Interviewer: The target is the DUF1844 domain-containing protein from unclassified Candidatus Omnitrophota.
Target sequence: MEASFSLFITGLMMEALLSLGELEHPVTHKKESNFQHAKLLIDTLEMLHKKTRNNLSKDEEEALNSVLYDLRMRFVSKVSEGDNK
Starting binder, an antibody Fv with VH and VL each numbered sequentially: VH: DVQLQESGPSLVKPSQTLSLTCSVTGDSKNLYLVSWIRKFPGNRLEYMGYVYDSGSAYYNPSLKSRISITRDTSKNQYYLDLNSVTTEDTATYYCANGELEYWGQGTLVTVSA VL: DIVLTQSPATLSVTPGNSVSLSCRASQSVGKNLHWYQQKSHESPRLLIKAASKLESGIPSRFSGSGSGTDFTLSINSVETEDFGMYFCQQSGRPNQTFGGGTKLEIK

In silico complex, binder last:
């Protein structure tokens, strides 16, 4: 197994999903949300996208764009649910 | 609830830039994405792209060389610029939120000499 | 791009009868398929999100099902206000796409 940009991005994605309450925390076995932290992780991925501009392979660029899109859409959905309660 | 409204010219000449504004009112605290969609004559809908609250944008690849989607947070306004238009860009243009749940009323833009 | 194929193109129904509208995706979109109604001179109205979740304010005679590539919008006991255009839309990819629509009209 080699260190790769894709593995690093996947790690950040998983942490964001935990913060969105999409995954159970491995210690507490509960889905817990921290939308402020989730937003920070999404914005961190966006910062990385900007810092790597013109330096990603086609596959890396597509993967990062997909991760950002998916997380942004989940974030919007989750904050909308909380606001409606 | 949030309310969106499109504004801009109804007639644009070929080769010019189409510029539209989406004005947002009401409860916009969870409006993190604004999308632009257009409906051609004959009922075909096309997703054009979005802008995220940071200012980052996504553009439909078929439009990528001609489109710009931007925002001004101080005015709660979102902008669509489409360069080098042709008669094939005649459509009703809508802005909407990220889940496409809230839509503006739409504005018909005709591209004609 | 993911192509969404809606069938039938036109569906004629007598009010009170039930109908089903089909949407097929060229690639899997999971549950990221949404249904809209659009009447003449109106903006699209979200009916069903995430394949099966009924939006607030939408009558319970509307329901959605499916996952992956094959999706259905069902309307039990069609009412006169239900006539108009119906579109499916996928959000599984950043380049979101819409189906060509099904026109629901009175028989």
């Amino acid at each position: 197994m080699e260190a790769s940009f894709s593995l690093f991005i996947t790690g950040l994605m998983m942490e964001a999903l935990l913060s969105l309450g999409e995954l159970e925390h491995p210690v507490t076995h509960k889905k817990e949300s921290n939308f402020q932290h989730a937003k920070l992780l999404i914005d961190t991925l966006e910062m990385l996208h900007k810092k790597t501009r013109n330096n990603l392979s086609k596959d890396e660029e597509e993967a990062l764009n997909s991760v950002l899109y998916d997380l942004r859409m989940r974030f919007v959905s989750k904050v909308s649910e909380g606001d409606n309660k | 609830d949030v309310q969106l409204q499109e504004s801009g010219p109804s007639l644009v000449k070929p080769s010019q830039t189409l510029s539209l504004t989406c004005s947002v009112t009401g409860d916009s605290k969870n409006l993190y994405l604004v999308s632009w969609i257009r409906k051609f004559p004959g009922n075909r809908l096309e997703y054009m792209g979005y802008v995220y609250d940071s200012g980052s944008a996504y553009y439909n690849p078929s439009l990528k060389s001609r489109i710009s989607i931007t925002r001004d947070t101080s005015k709660n306004q979102y902008y669509l610029d489409l360069n080098s238009v042709t008669t094939e860009d005649t459509a009703t243009y809508y802005c909407a939120n990220g889940e496409l749940e809230y839509w503006g009323q739409g504005t018909l833009v005709t591209v004609s000499a | 791009d993911i192509v969404l194929t809606q069938s039938p193109a036109t569906l004629s129904v007598t009010p009170g009868n039930s109908v089903s509208l089909s949407c097929r995706a060229s690639q899997s979109v999971g549950k990221n398929l949404h249904w809209y109604q659009q009447k003449s001179h109106e903006s699209p109205r979200l009916l069903i999100k995430a394949a099966s979740k009924l939006e607030s304010g939408i009558p319970s005679r509307f329901s959605g099902s499916g996952s992956g590539t094959d999706f259905t919008l069902s309307i039990n006991s069609v009412e006169t206000e239900d006539f108009g255009m119906y579109f499916c839309q996928q959000s599984g990819r950043p380049n979101q796409t819409f189906g060509g629509g099904t026109k629901l009209e009175i028989k």
Structures and outcomes alike are computed, not measured: every effect described here rests on how a structure prediction model scores the interface.
Say we engineer VH Tyr52 to Arg and VH Ser56 to Asn into this reference. Gain, loss, or no real change in binding?

Designer: Loss, and a large one by prediction. Both residues sit in CDR-H2. In the reference, Tyr52 packs against target Arg72 and Ser56 hydrogen-bonds to target Glu46. With both mutations, the model can't place either new side chain with confidence. Arginine probably suits position 52 badly because it brings a positive charge towards Arg72, but the two changes aren't separated. The reference stays.

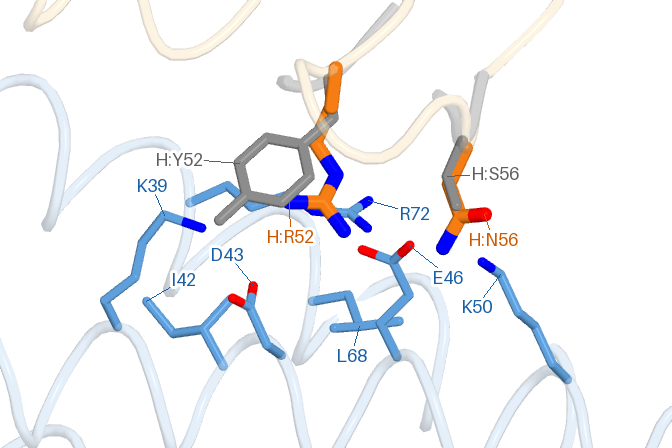
VH Tyr52 to Arg and Ser56 to Asn laid onto the earlier design's pose, old side chains gray, new ones orange and target residues blue, including Glu46 and Arg72. Dashes in these pictures mark polar contacts in a single prediction; a bond that most other predictions lack is treated as absent in the text.

Interviewer: Give me a call on VH Glu99 to Lys: keep, cut, or indifferent?

Designer: Indifferent; predicted binding is flat. Glu99, in CDR-H3, packs on target Val76 and Ser77. Lys99 packs on target Met73 instead and hydrogen-bonds to Ser77. Elsewhere, VH Ser56 gives up its hydrogen bond to target Glu46, packs on that residue and bonds to target Arg72. One set of contacts seems to be traded for another of similar worth. The mutation isn't carried forward.

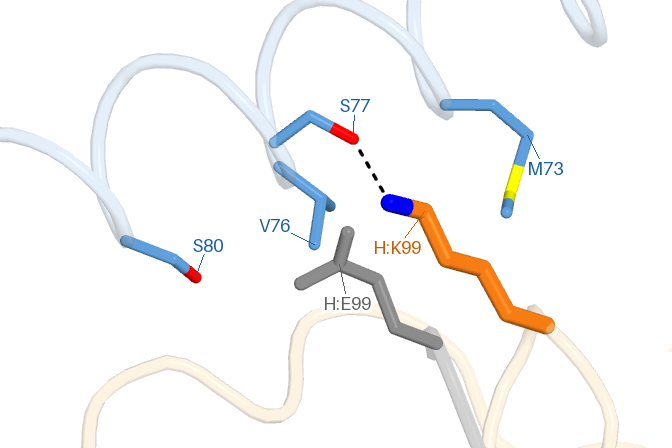
VH Glu99 to Lys, near target Met73, Val76, Ser77 and Ser80.

Interviewer: Next, VH Asp53 to Tyr with VL Pro94 to Asn. Does binding to the target go down?

Designer: Yes, the model expects it to go down, plainly. Asp53 in CDR-H2 forms a salt bridge with target Lys39, and Pro94 in CDR-L3 packs on target Tyr69. Neither replacement gets a reliable position. Tyrosine has no negative charge to offer Lys39, which may be part of the cost, though the pair can't be split. The reference is unchanged.

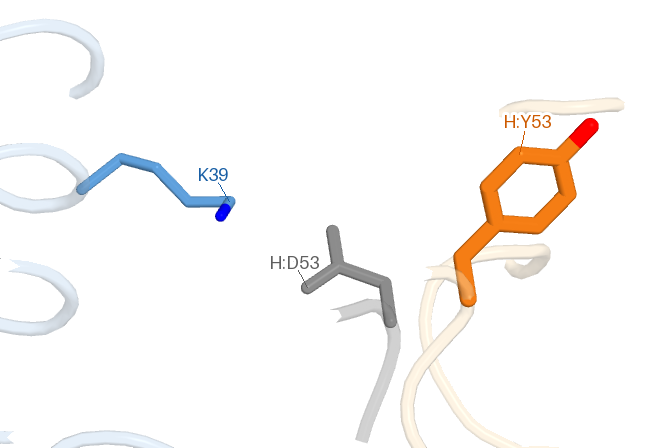
VH Asp53 to Tyr laid onto the earlier design's pose, near target Lys39.

Interviewer: I'd like to know whether VH Ser56 to Gly plus VL Arg93 to Lys improves the affinity of this binder for the target.

Designer: No, predicted affinity is steady. Gly56 still hydrogen-bonds to target Glu46, now through its backbone, so losing the serine side chain apparently costs little. In CDR-L3, Lys93 makes the same marginal contact with target Tyr69 as Arg93 does. Around them, VH Leu33 and Tyr50 gain packing on target Arg72, Tyr52 gains Ile42, and Glu99 loses Val76. The reference stays as it is.

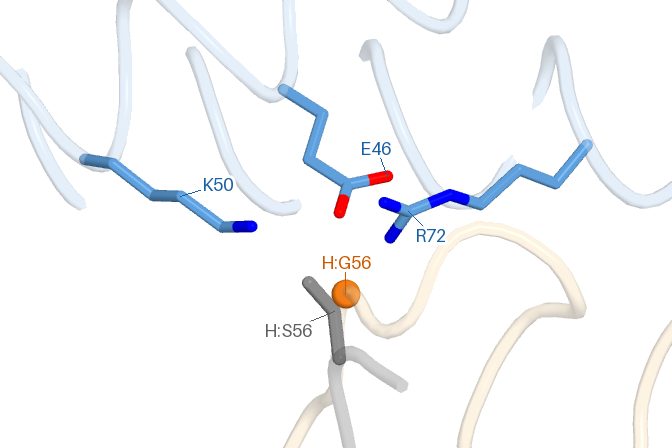
VH Ser56 to Gly, near target Glu46, Lys50 and Arg72.

Interviewer: Real talk, is VH Tyr52 to Asn together with VH Ser56 to Pro bad news for binding?

Designer: Yes, binding suffers badly in the prediction. The packing on target Arg72 and the hydrogen bond to target Glu46 are both at stake again, and neither Asn52 nor Pro56 is placed confidently. Asparagine is small and has no aromatic ring, a likely handicap at 52. Proline's share is unknown. The mutations are dropped.

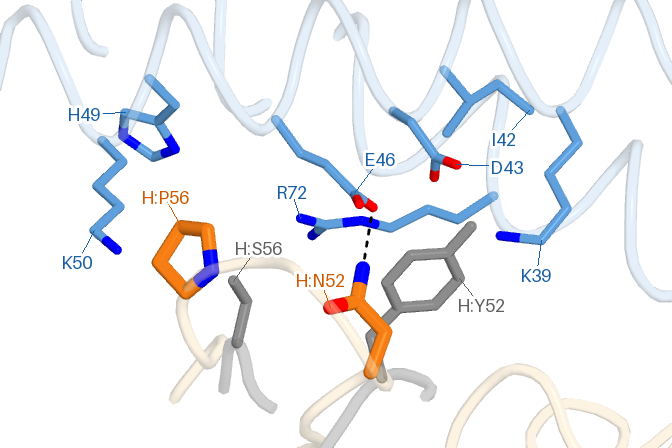
VH Tyr52 to Asn and Ser56 to Pro, near target residues including Ile42, Glu46 and Arg72.

Interviewer: Say we put VH Tyr52 to Gly and VL Arg93 to Gly into the reference. Gain, loss, or no real change?

Designer: Loss, again a large one as modelled. Glycine has no side chain to cover target Arg72 as Tyr52 does, which probably matters. Arg93 only grazes target Tyr69 to begin with, but since both change at once, its part stays open. Neither glycine has a dependable pose, and the reference holds.

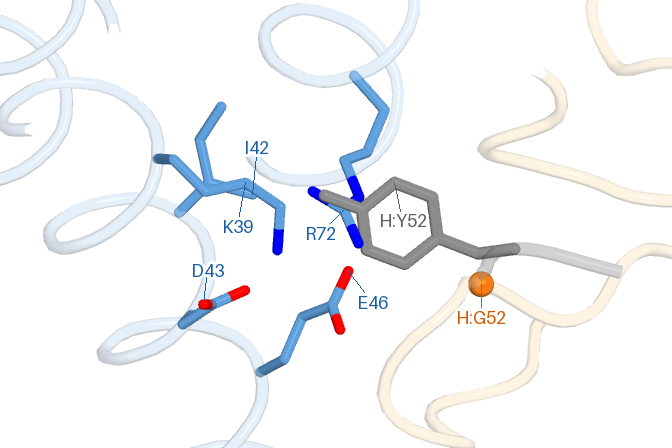
VH Tyr52 to Gly, near target residues including Lys39, Ile42 and Arg72.

Interviewer: VH Leu33 to Met: keep, cut, or indifferent?

Designer: Keep; predicted binding improves. Leu33, in CDR-H1, packs on target Val76 alone. Met33 packs on Arg72, Met73 and Val76, and VH Tyr52 also picks up target Ile42. Methionine's longer, flexible side chain plausibly covers more of this mostly greasy patch. This is a single mutation, so the gain belongs to it. The reference now carries Met33.

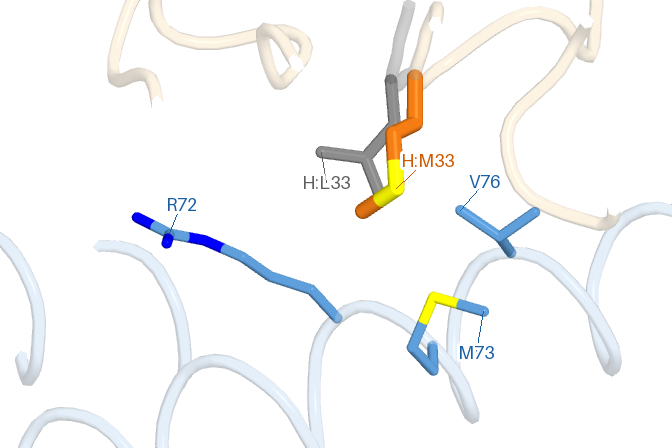
VH Leu33 to Met, near target Arg72, Met73 and Val76.

Interviewer: On that new reference, if VL Pro94 becomes Ala, does binding go down?

Designer: Yes, it goes down a long way in the prediction. Pro94 packs on target Tyr69, and the model has no trustworthy position for Ala94. Nothing else changes, so the drop belongs to this mutation in this background. The contacts don't explain why such a modest trim costs so much. Pro94 stays in the reference.

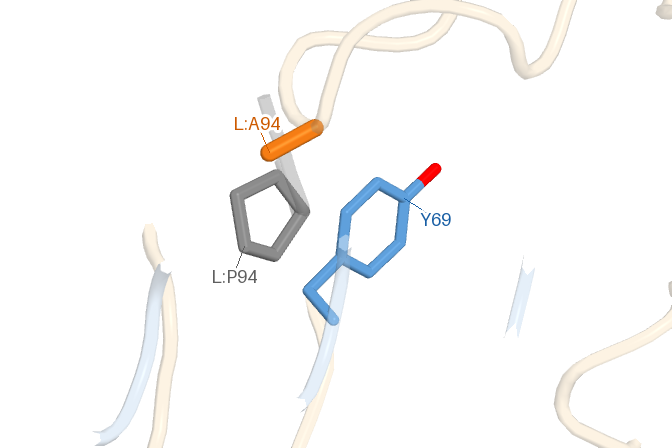
VL Pro94 to Ala, near target Tyr69.

Interviewer: Does VH Tyr50 to Phe with VL Pro94 to Ile improve the affinity?

Designer: No, predicted affinity drops sharply. Tyr50, in CDR-H2, and VL Pro94 both pack on target Tyr69, so this round disturbs two neighbours of the same residue. Neither Phe50 nor Ile94 is confidently placed. Phenylalanine keeps the ring and loses only the hydroxyl, so the contacts can't say which mutation does the harm. The reference is kept.

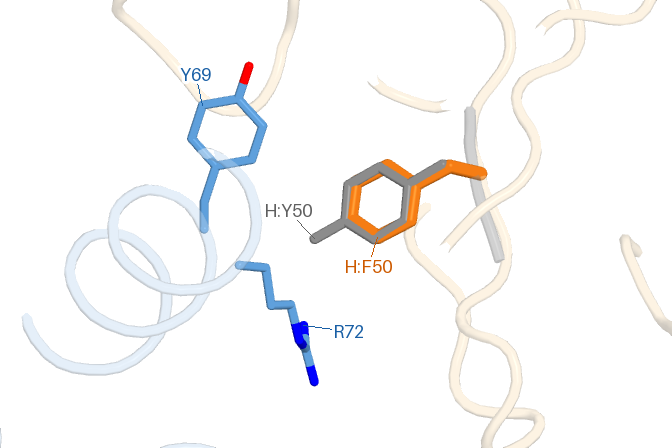
VH Tyr50 to Phe laid onto the earlier design's pose, near target Tyr69 and Arg72.

Interviewer: Is VH Tyr52 to Gln, paired with VH Ser54 to Leu, bad news?

Designer: Yes, binding is predicted to suffer, though less than in the worst rounds. Tyr52 packs on target Ile42 and Arg72; Gln52 packs on Glu46 and Leu68 and hydrogen-bonds to Arg72. Ser54 hydrogen-bonds to target Glu46; Leu54 packs on Asp43 and Glu46, with backbone hydrogen bonds to Glu46 and Lys50. The whole pose shifts, and VH Tyr32 loses target Lys39 and Val79. The new polar contacts apparently don't repay what the shift gives up. The reference remains.

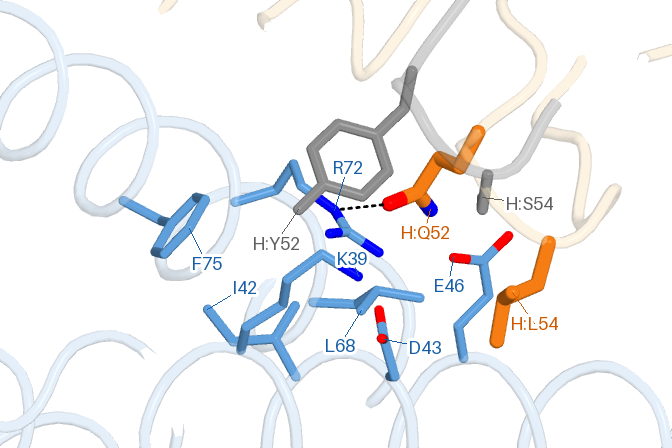
VH Tyr52 to Gln and Ser54 to Leu, near target residues including Ile42, Glu46, Leu68 and Arg72.

Interviewer: Say we engineer VH Asn30 to Tyr and VH Ser54 to Tyr. Gain, loss, or no real change?

Designer: Loss, a large one by prediction. Asn30, in CDR-H1, hydrogen-bonds to target Asp83 and to the backbone of target Val79, while Ser54 hydrogen-bonds to target Glu46. Neither tyrosine finds a confident position. Tyrosine is much bulkier than serine, so crowding at 54 is a possible reason, but the blame can't be divided. Neither mutation is kept.

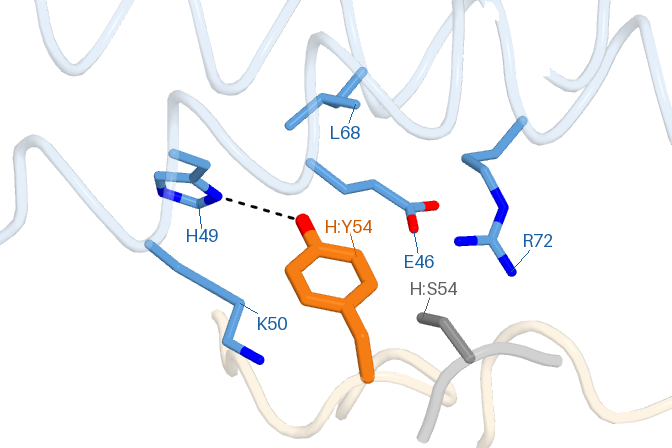
VH Ser54 to Tyr, near target residues including Glu46, Lys50 and Arg72.

Interviewer: Your call on VH Glu99 to Leu with VL Ser91 to Asp: keep, cut, or indifferent?

Designer: Keep; the model favors the pair. Leu99 still packs on target Val76 and Ser77, though Glu99's hydrogen bond to Ser77 goes. In CDR-L3, Asp91 keeps the backbone hydrogen bond to target Tyr69 and adds packing on Met73. VH Met33 loses Val76. Greasy leucine plausibly suits Val76 better than charged glutamate, but the two mutations share the credit. Both enter the reference.

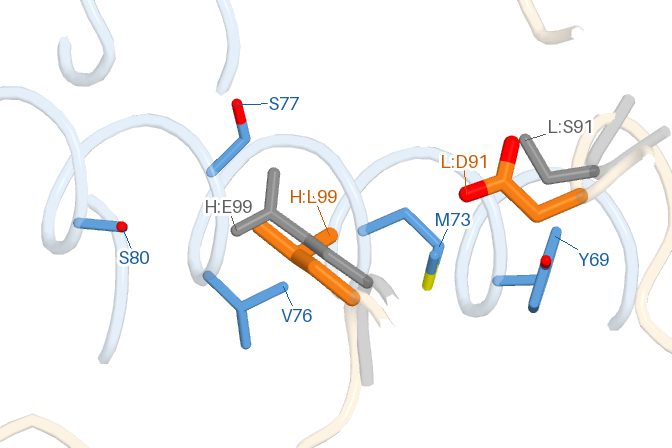
VH Glu99 to Leu and VL Ser91 to Asp, near target Tyr69, Met73, Val76, Ser77 and Ser80.

Interviewer: After VH Tyr32 to Phe, does binding go down?

Designer: No, it stays level in the prediction. Tyr32, in CDR-H1, packs on target Lys39, Phe75 and Val79, and Phe32 packs on the same three. VH Asp53 also gains packing on Lys39. The ring appears to do the work here, with the hydroxyl dispensable. With no gain to bank, the reference keeps Tyr32.

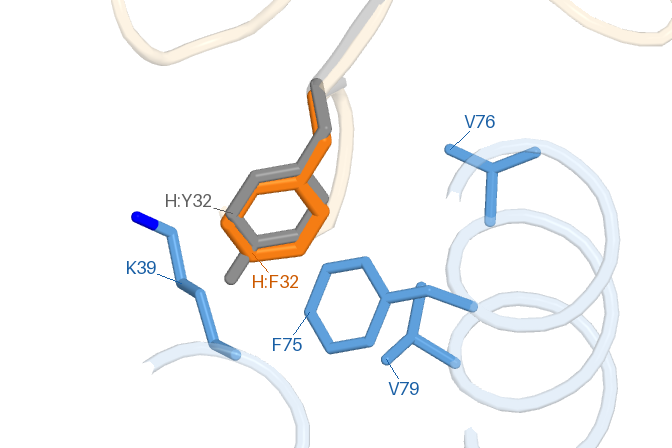
VH Tyr32 to Phe, near target Lys39, Phe75, Val76 and Val79.

Interviewer: Does VH Lys29 to His plus VH Gly98 to Arg improve affinity?

Designer: No, predicted affinity falls heavily. Lys29, in CDR-H1, forms a salt bridge with target Asp83; Gly98, in CDR-H3, makes only slight contact with target Met73. Neither replacement is confidently posed. Histidine is mostly uncharged at neutral pH, so it is probably a weaker partner for Asp83, but arginine at 98 may be just as much to blame. The reference stands.

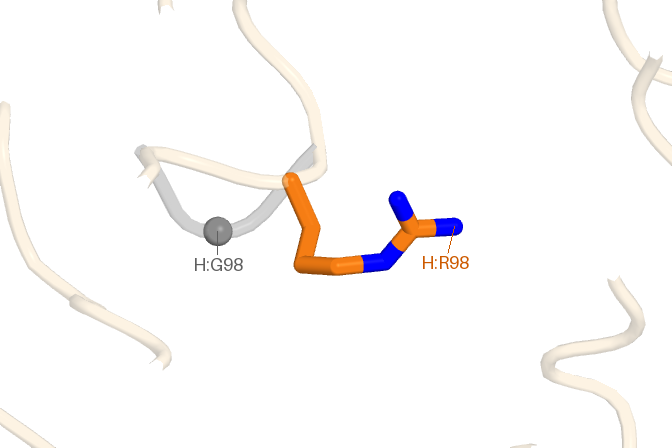
VH Gly98 to Arg, with no target residue close enough to be drawn.

Interviewer: And VH Gly98 to Thr with VH Glu101 to Ile, is that bad news?

Designer: Yes, binding takes a large predicted hit. Thr98 actually gains packing on target Met73. Glu101, also in CDR-H3, has only a marginal contact with target Ser80, and Ile101 has no lasting one. VH Leu99 loses its packing on target Ser77. Those changes look too small to account for the drop, and the pair isn't separated. The reference is unchanged.

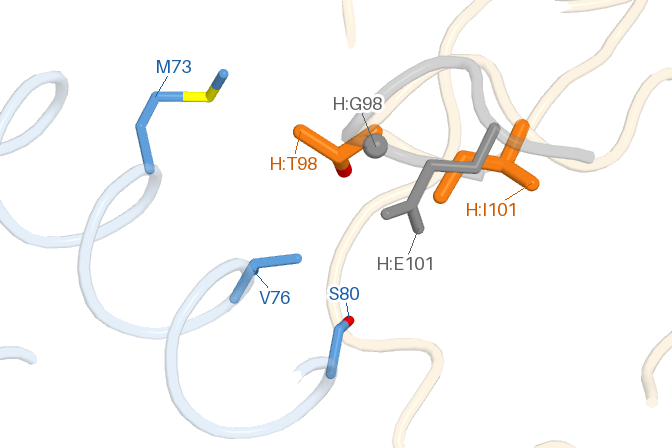
VH Gly98 to Thr and Glu101 to Ile, near target Met73, Val76 and Ser80.

Interviewer: Say we engineer VH Asn30 to Leu and VH Glu101 to Thr into the binder. Gain, loss, or no real change?

Designer: No real change is predicted. That is surprising, because Asn30 gives up its hydrogen bond to target Asp83 and its packing on Val79 and Asp83, leaving Leu30 a faint touch on Val79. Thr101 has no steady contact with the target. The contacts don't show what offsets the loss. Neither mutation is carried forward.

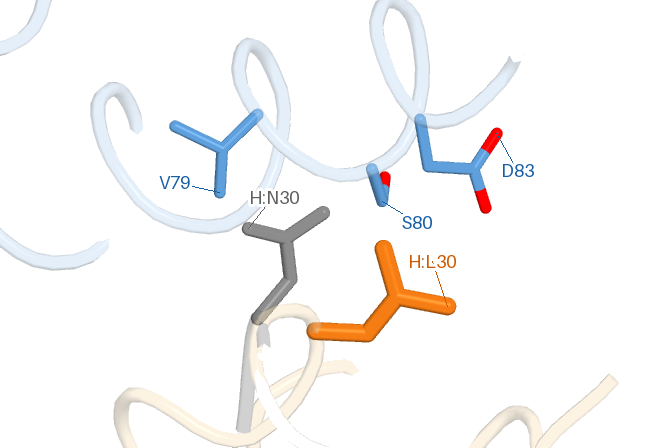
VH Asn30 to Leu, near target Val79, Ser80 and Asp83.

Interviewer: VH Tyr52 to Trp, with VL Pro94 to Ala again: keep, cut, or indifferent?

Designer: Keep; binding improves greatly in the prediction. Tyr52 packs on target Arg72, whereas Trp52 packs on Lys39, Ile42, Arg72 and Phe75 and hydrogen-bonds to Asp43. Tryptophan's larger aromatic surface likely helps. Ala94 packs on target Tyr69 just as Pro94 does, although the same mutation does badly on an earlier reference. Its own effect here isn't isolated. VH Tyr50 also gains target Arg72. Both mutations join the reference.

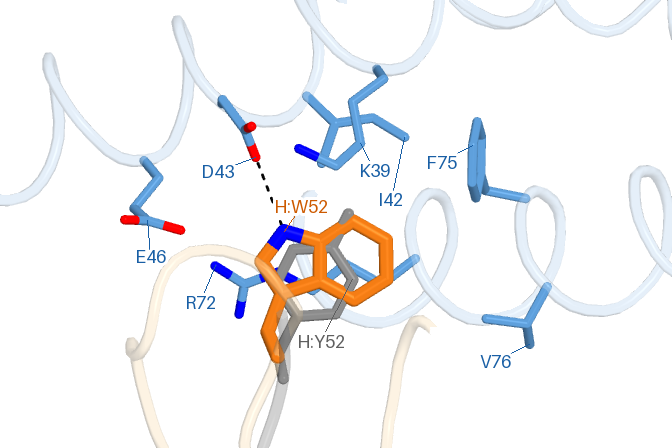
VH Tyr52 to Trp, near target residues including Lys39, Ile42, Asp43, Arg72 and Phe75.

Interviewer: Which design comes out on top overall?

Designer: This latest reference, predicted to be far better than the start. It combines VH Met33, Trp52 and Leu99 with VL Asp91 and Ala94.
Final sequence: VH: DVQLQESGPSLVKPSQTLSLTCSVTGDSKNLYMVSWIRKFPGNRLEYMGYVWDSGSAYYNPSLKSRISITRDTSKNQYYLDLNSVTTEDTATYYCANGLLEYWGQGTLVTVSA VL: DIVLTQSPATLSVTPGNSVSLSCRASQSVGKNLHWYQQKSHESPRLLIKAASKLESGIPSRFSGSGSGTDFTLSINSVETEDFGMYFCQQDGRANQTFGGGTKLEIK

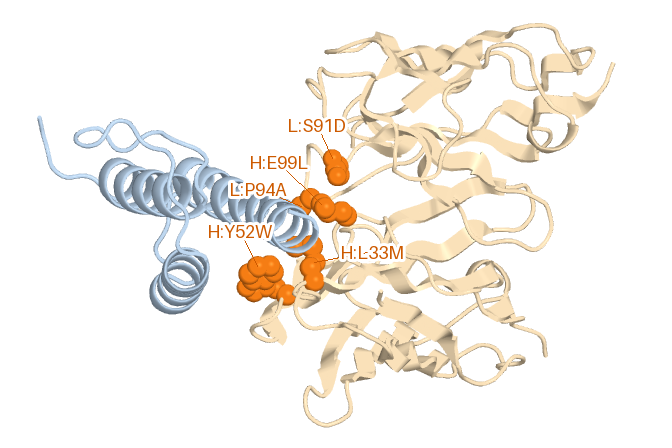
The whole final complex, target pale blue and binder pale orange, with the side chains that differ from the start as orange spheres.

Interviewer: So what does this target want from a binder?

Designer: The predictions favor a large aromatic at VH 52, over target Ile42, Arg72 and Phe75. Tryptophan comes out best, though alongside Ala94, while arginine, asparagine, glycine and glutamine all sit in losing pairs. They favor methionine at VH 33, the clearest single gain, and an aromatic ring at VH 32. At VH 99, leucine appears in a winning pair, and lysine is tolerated in place of glutamate.

Around that core, polar and charged partners look worth keeping: VH Lys29 for target Asp83, VH Asp53 for Lys39, and a small residue at VH 54 for Glu46. VH 56 tolerates glycine. VH Tyr50, VL Asp91 and VL Gln96 all meet target Tyr69, Gln96 untested. VL 94 depends on its background, so alanine there should be judged only alongside Trp52.

What to avoid, with less certainty because the mutations come in pairs, is bulk at VH 54 and any side chain at VH Gly98. VH Asp27, also untested, sits close to target Asp83 with the same charge, which makes it a reasonable place to look next.